Q: How does a nanobody grip a protein face made largely of β-strands, where tyrosines and isoleucines lie among charges of both signs?

A: It has to cover the greasy surface while giving nearby charges and exposed backbone suitable partners. That is the problem posed by this site on acylphosphatase from Listeria monocytogenes serotype 4b.

Q: The target sequence is: MARDTAILRVTGFVQGVGFRYTTKHVAYKYDISGTVKNLDDGSVEIHAIAEEENLNKFIDAIKKGPSPGCRIEHVYIYKGAPVEERKTFDIVY

The starting nanobody is: QLQLVESGGGLVQAGGSLRLSCTASGRADSMGWFRQGPGKEREFVALIFWSDGSTYYADSVKGRFTISRDNAKNTLYLQMNSLKSEDTAVYYCAAKNRDSGSSYGFSYWGKGTRVTVSS

With each chain numbered sequentially, not by an antibody scheme, where do they meet?

A: Binder Ser30, Leu47, Phe49, Lys96 and Phe106 gather around target Tyr78, and binder Asp52 pairs with target Arg9. All structures and binding changes here are computed, with none confirmed by measurement.

Q: The first candidate makes the binder swap Ser51Gln. The serine hydrogen-bonds to target Arg9. For binding, is that an upgrade or a downgrade?

A: Neither; a sideways move is predicted, so the start remains the current lead. Glutamine loses that bond and only grazes target Asp41, suggesting the bond contributes little.

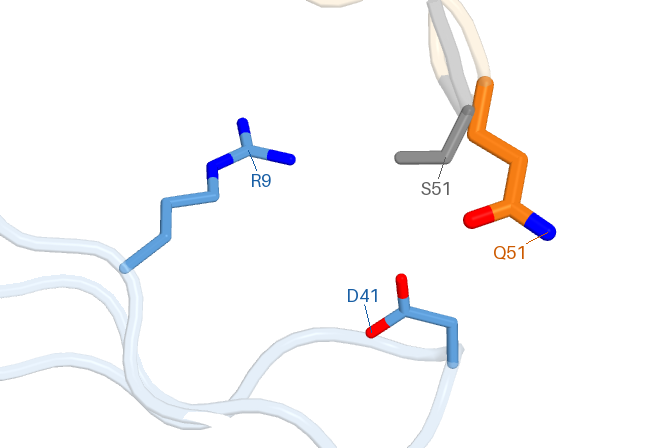
Ser51Gln beside target Arg9 and Asp41, with the old side chain gray, the new one orange and target residues blue. These views use one predicted model apiece and draw its polar contacts as dashes; the text follows the consensus of the predictions, so the two can differ.

Q: Binder Tyr104 rests against target Ile59, Ile77 and Lys79 and hydrogen-bonds to target Asp60. Binder Ser54 brushes target Arg9, while binder Trp50 and Thr55 have no lasting contact. How would Trp50Val + Ser54Arg + Thr55Ala + Tyr104Glu change the interaction?

A: It is predicted to strengthen it greatly, making this the current lead. The glutamate stays against target Ile77 and forms a salt bridge with target Lys79. The arginine lies on target Leu39, though near the like charges of target Arg9 and Lys37. The other two positions remain uninvolved. The salt bridge is a plausible cause, but no swap is isolated.

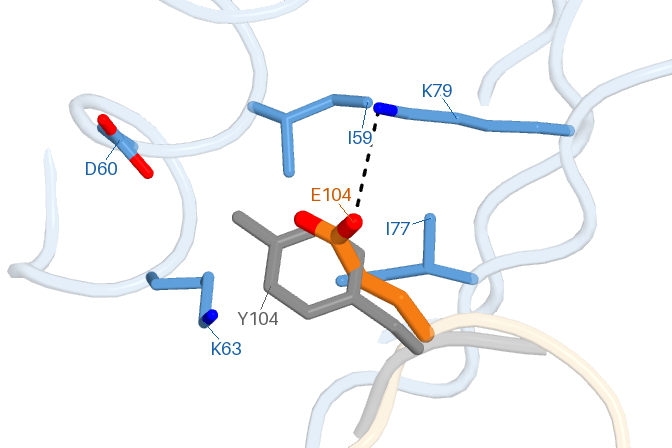
Tyr104Glu with target Ile59, Asp60, Lys63, Ile77 and Lys79.

Q: Binder Lys96 lies against target Tyr76 and Tyr78, whereas binder Asp99 and Ser102 lack steady partners. Can Lys96Asp + Asp99Glu + Ser102Phe be regarded as beneficial?

A: No, it is predicted to be very detrimental, and is dropped. The aspartate hardly reaches the two tyrosines, and the glutamate skims target Glu73 and His74. The phenylalanine meets target Lys63 and Val75, and its loop gains backbone hydrogen bonds. Lost tyrosine packing may outweigh those gains.

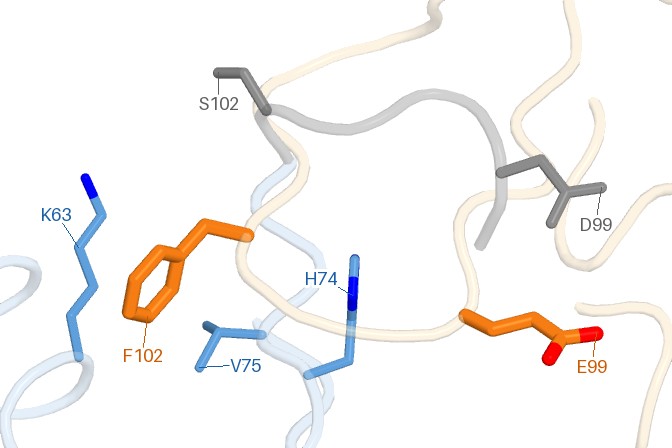
Ser102Phe and Asp99Glu near target Lys63, His74 and Val75, with the old binder overlaid on the new pose.

Q: Binder Ser30 touches and hydrogen-bonds to target Tyr78. Does binding rise after Ser30Ala + Lys96Asp + Ser102Phe?

A: Yes, predicted binding rises, and this becomes the current lead. Alanine still touches target Tyr78, while the aspartate takes over the hydrogen bond and contacts both tyrosines. The phenylalanine settles against target Lys63 and Ile72 through Val75, with a backbone hydrogen bond to that lysine. Two swaps are shared with the previous candidate, so the difference lies in adding binder Ala30, keeping binder Asp99, or both.

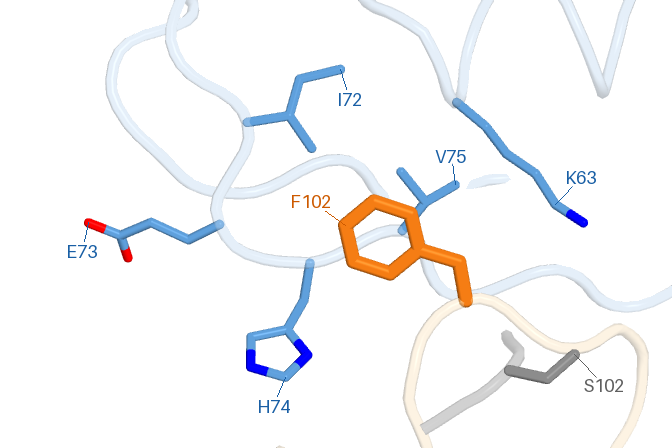
Ser102Phe with target Lys63 and Ile72 through Val75, with the old binder overlaid on the new pose.

Q: Binder Gly105 bonds backbone to backbone with target Ile77, and binder Phe106 touches target Tyr78. Binder Arg54 and Glu104 still meet target Leu39 and Lys79, respectively. How would you describe the impact of Arg54Trp + Glu104Lys + Gly105Leu + Phe106Trp?

A: Strongly negative, by prediction, so the current lead stays. No reliable bound arrangement emerges. Lysine might repel target Lys79 and leucine might crowd the backbone pairing, but contacts cannot confirm either.

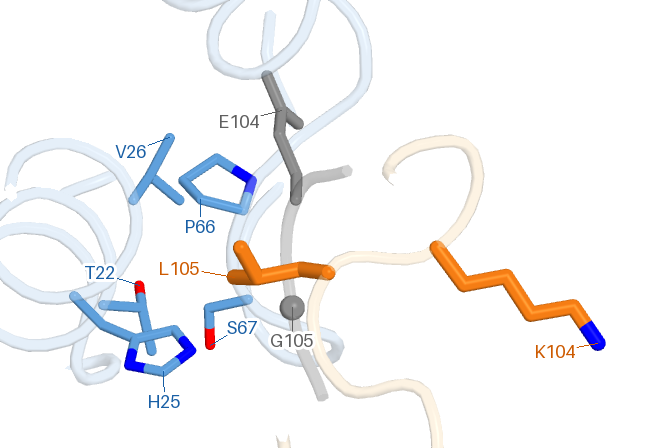
Gly105Leu and Glu104Lys with target Thr22, His25, Val26, Pro66 and Ser67, with the old binder overlaid on the new pose.

Q: Binder Ser107 has no regular contact with the target. Is Ser107Pro an upgrade or a downgrade?

A: A predicted upgrade, and it joins the current lead. Proline makes no steady contact either. Elsewhere, binder Phe44 gains packing against target Tyr78 and Gly80, while some contacts with target His74, Tyr76 and Pro82 disappear. Proline may stiffen the loop usefully; the contacts offer no clear explanation.

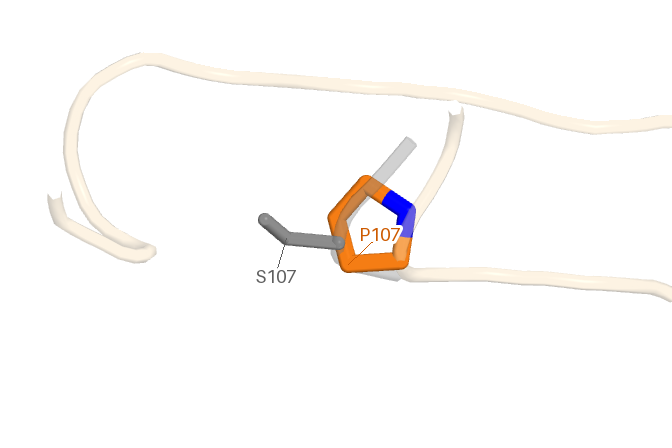
Ser107Pro, with no target residue close enough to draw.

Q: Binder Arg54 sits on target Leu39, near target Arg9 and Lys37. How would Arg54Ser change the interaction?

A: It likely wouldn't change it, according to the prediction, and arginine stays. Serine just brushes target Arg9. Lost packing and relieved repulsion may cancel.

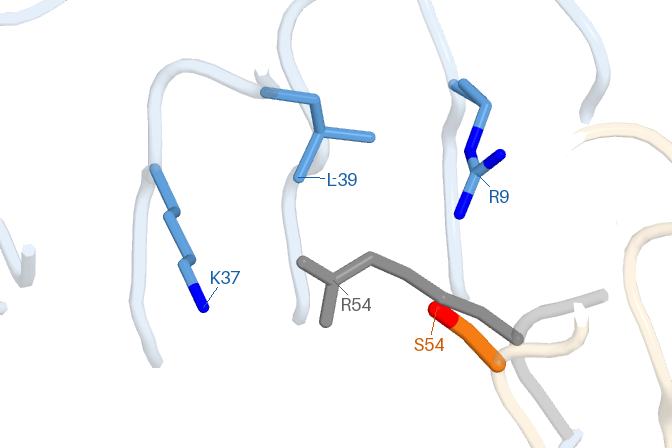
Arg54Ser with target Arg9, Lys37 and Leu39.

Q: Take Arg54Ser + Ala55Thr + Asp96Lys + Phe102Ser. What do the old residues touch, and can this be regarded as beneficial?

A: The arginine touches target Leu39, and the aspartate hydrogen-bonds to target Tyr78. In the current lead, neither the alanine nor the phenylalanine holds a steady contact. The set is predicted to be highly detrimental and is discarded. It yields no trustworthy pose. Since Arg54Ser alone is neutral, the other swaps or their combination probably matter.

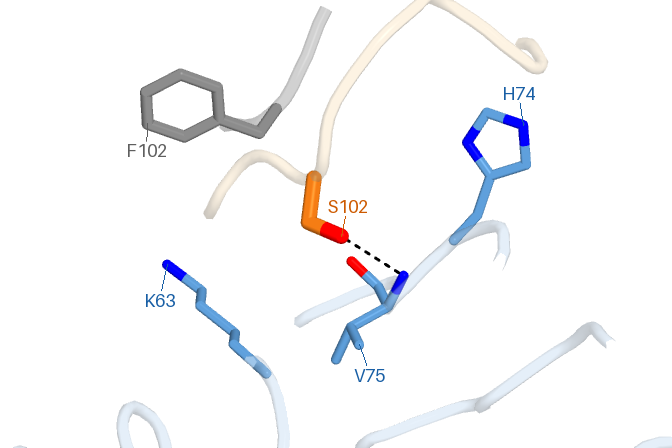
Phe102Ser with target Lys63, His74 and Val75.

Q: Binder Gly105 pairs with the backbone of target Ile77. Does binding rise after Gly105Phe alone?

A: No, predicted binding falls sharply, and glycine stays. The nanobody can no longer be placed with confidence. Such a close backbone approach probably leaves no room for a ring, or needs a conformation that glycine adopts more easily.

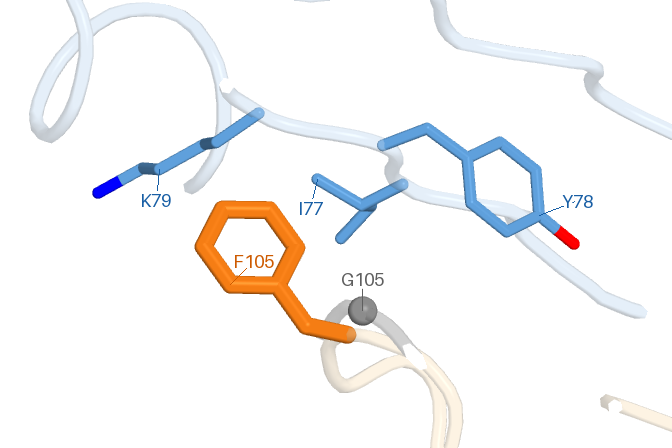
Gly105Phe with target Ile77, Tyr78 and Lys79.

Q: Binder Ala30 and Asp96 touch target Tyr78, binder Arg54 touches target Leu39, and binder Glu104 now pairs with target Lys63 and Lys79. What is the impact of Ala30Ser + Arg54Ser + Asp96Lys + Glu104Tyr?

A: Very negative, the prediction says, so none is kept. The tyrosine lies against target Ile59, Ile77 and Lys79 but cannot form salt bridges. Binder Ser30 takes back the hydrogen bond to target Tyr78, binder Phe44 leaves that ring, and binder Asp29 loses target Tyr76. The cost may be spread across these changes.

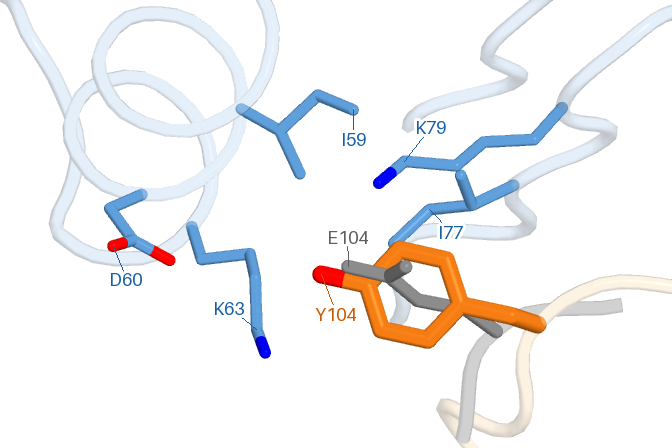
Glu104Tyr with target Ile59, Asp60, Lys63, Ile77 and Lys79.

Q: Ala30Ser + Arg54Ser + Ala55Thr + Asp96Lys alters the same neighbors of target Tyr78 and Leu39, plus an alanine with no steady partner. Upgrade or downgrade?

A: A large predicted downgrade, leaving the current lead in place. The lysine touches target Tyr76 and Tyr78 and bonds to the backbone of target Ile77. Yet binder Asp29 and Phe44 again lose their tyrosine contacts. This happens with binder Glu104 intact, suggesting that binder Ala30 and Asp96 together suit this patch better than serine and lysine.

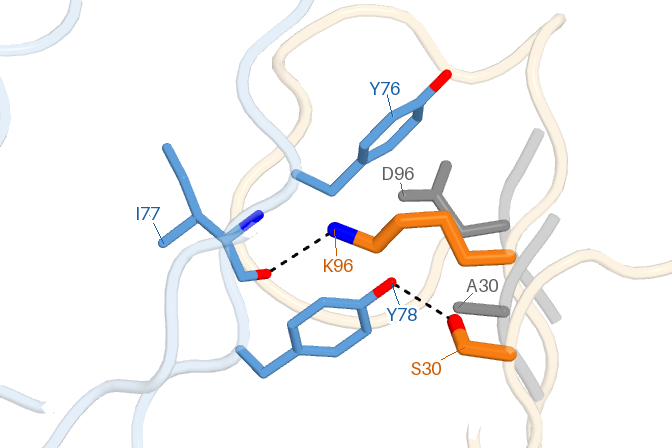
Asp96Lys and Ala30Ser with target Tyr76, Ile77 and Tyr78.

Q: Binder Gly101 only grazes target His74. How would Gly101Gln change the interaction?

A: It is expected to leave it about the same, and is not carried forward. The glutamine makes hydrogen bonds with target Ile72, His74 and Val75, all involving backbone. These may merely repay the cost of shedding water and ordering the loop.

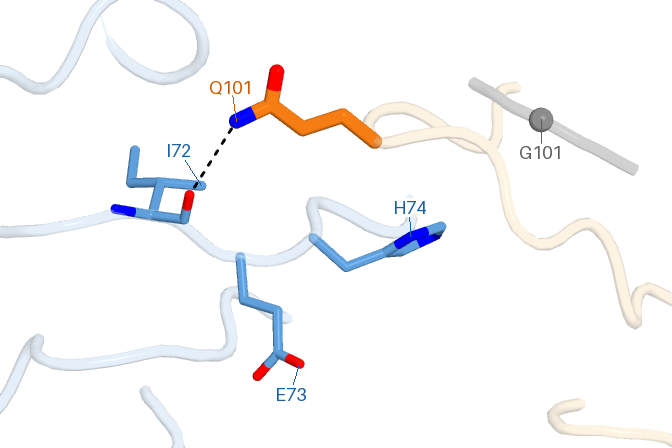
Gly101Gln with target Ile72, Glu73 and His74, with the old binder overlaid on the new pose.

Q: Binder Asp29, Asp96 and Gly105 hydrogen-bond to target Tyr76, Tyr78 and Ile77, respectively, and binder Arg98 forms a salt bridge with target Glu73. Can Asp29Tyr + Asp96Arg + Arg98Tyr + Gly105Ala be regarded as beneficial?

A: No, it is computed to be severely detrimental, and is set aside. Without a dependable pose, the cause is uncertain. Lost polar partners and an added methyl at the backbone pairing could both contribute.

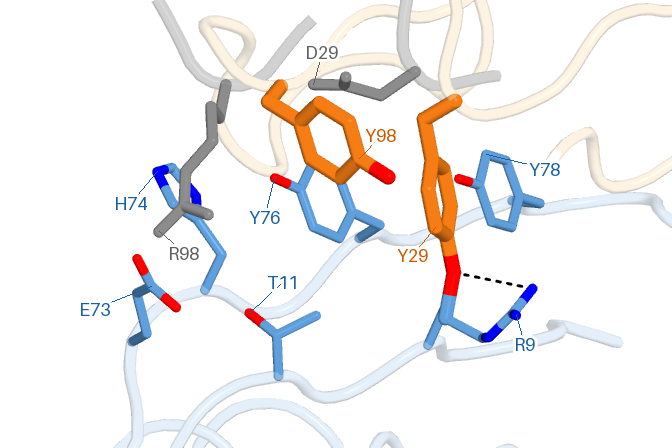
Arg98Tyr and Asp29Tyr with target Arg9, Thr11, Glu73, His74, Tyr76 and Tyr78.

Q: Binder Phe49 covers target Ile7, Arg9 and Tyr78, and binder Tyr56 meets target Ile7, Glu45 and His47. Binder Glu104 and Gly105 hold the target's two lysines and Ile77. How would you describe the impact of Phe49Arg + Tyr56His + Glu104Phe + Gly105Trp?

A: Heavily negative in the prediction, so the current lead stands. No convincing complex results. Bulk at binder position 105 could suffice, as Gly105Phe suggests, though losing salt bridges and putting arginine near target Arg9 may add to it.

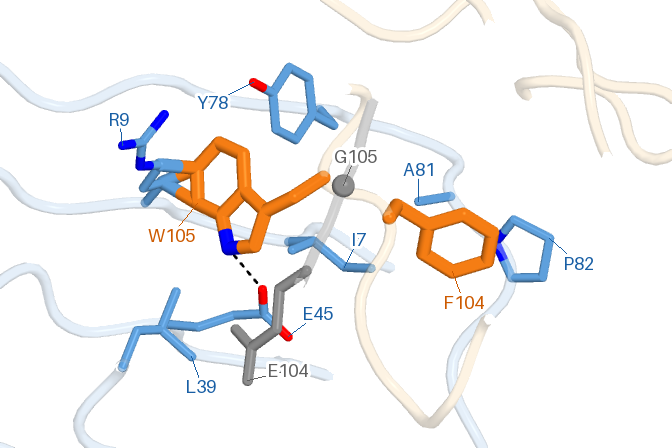
Gly105Trp and Glu104Phe with target Ile7, Arg9, Leu39, Glu45, Tyr78, Ala81 and Pro82, with the old binder overlaid on the new pose.

Q: Which design is best overall?

A: The one carrying Ser30Ala + Trp50Val + Ser54Arg + Thr55Ala + Lys96Asp + Ser102Phe + Tyr104Glu + Ser107Pro. It is predicted to bind far better than the start, with a confidently modelled interface.

Its sequence is: QLQLVESGGGLVQAGGSLRLSCTASGRADAMGWFRQGPGKEREFVALIFVSDGRAYYADSVKGRFTISRDNAKNTLYLQMNSLKSEDTAVYYCAADNRDSGFSEGFPYWGKGTRVTVSS

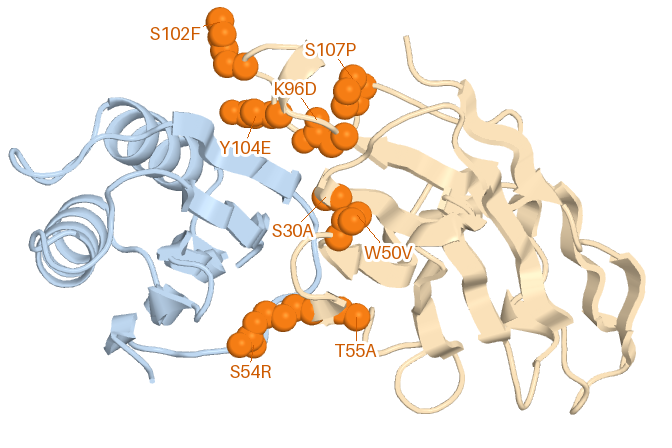
The final complex, with the target pale blue, the binder pale orange and side chains that differ from the start as orange spheres.

Q: What does this target want from a binder?

A: The predictions favor enclosing target Tyr78 with nonpolar binder residues, here Ala30, Phe44, Leu47, Phe49 and Phe106, plus a hydrogen bond from binder Asp96. They favor binder Gly105 against the backbone of target Ile77, an acid at binder 104 facing target Lys63 and Lys79, and proline at binder 107. The evidence for positions 30, 96 and 104 comes only from combined swaps.

Around that core, the favored design keeps binder Asp29, Asp52, Tyr56 and Arg98 paired with target Tyr76, Arg9, Glu45 and Glu73, respectively. Binder positions 51, 54 and 101 tolerate the single swaps tried. The predictions argue against bulk at 105, against restoring serine and lysine together at 30 and 96, and against assuming that extra hydrogen bonds mean tighter binding.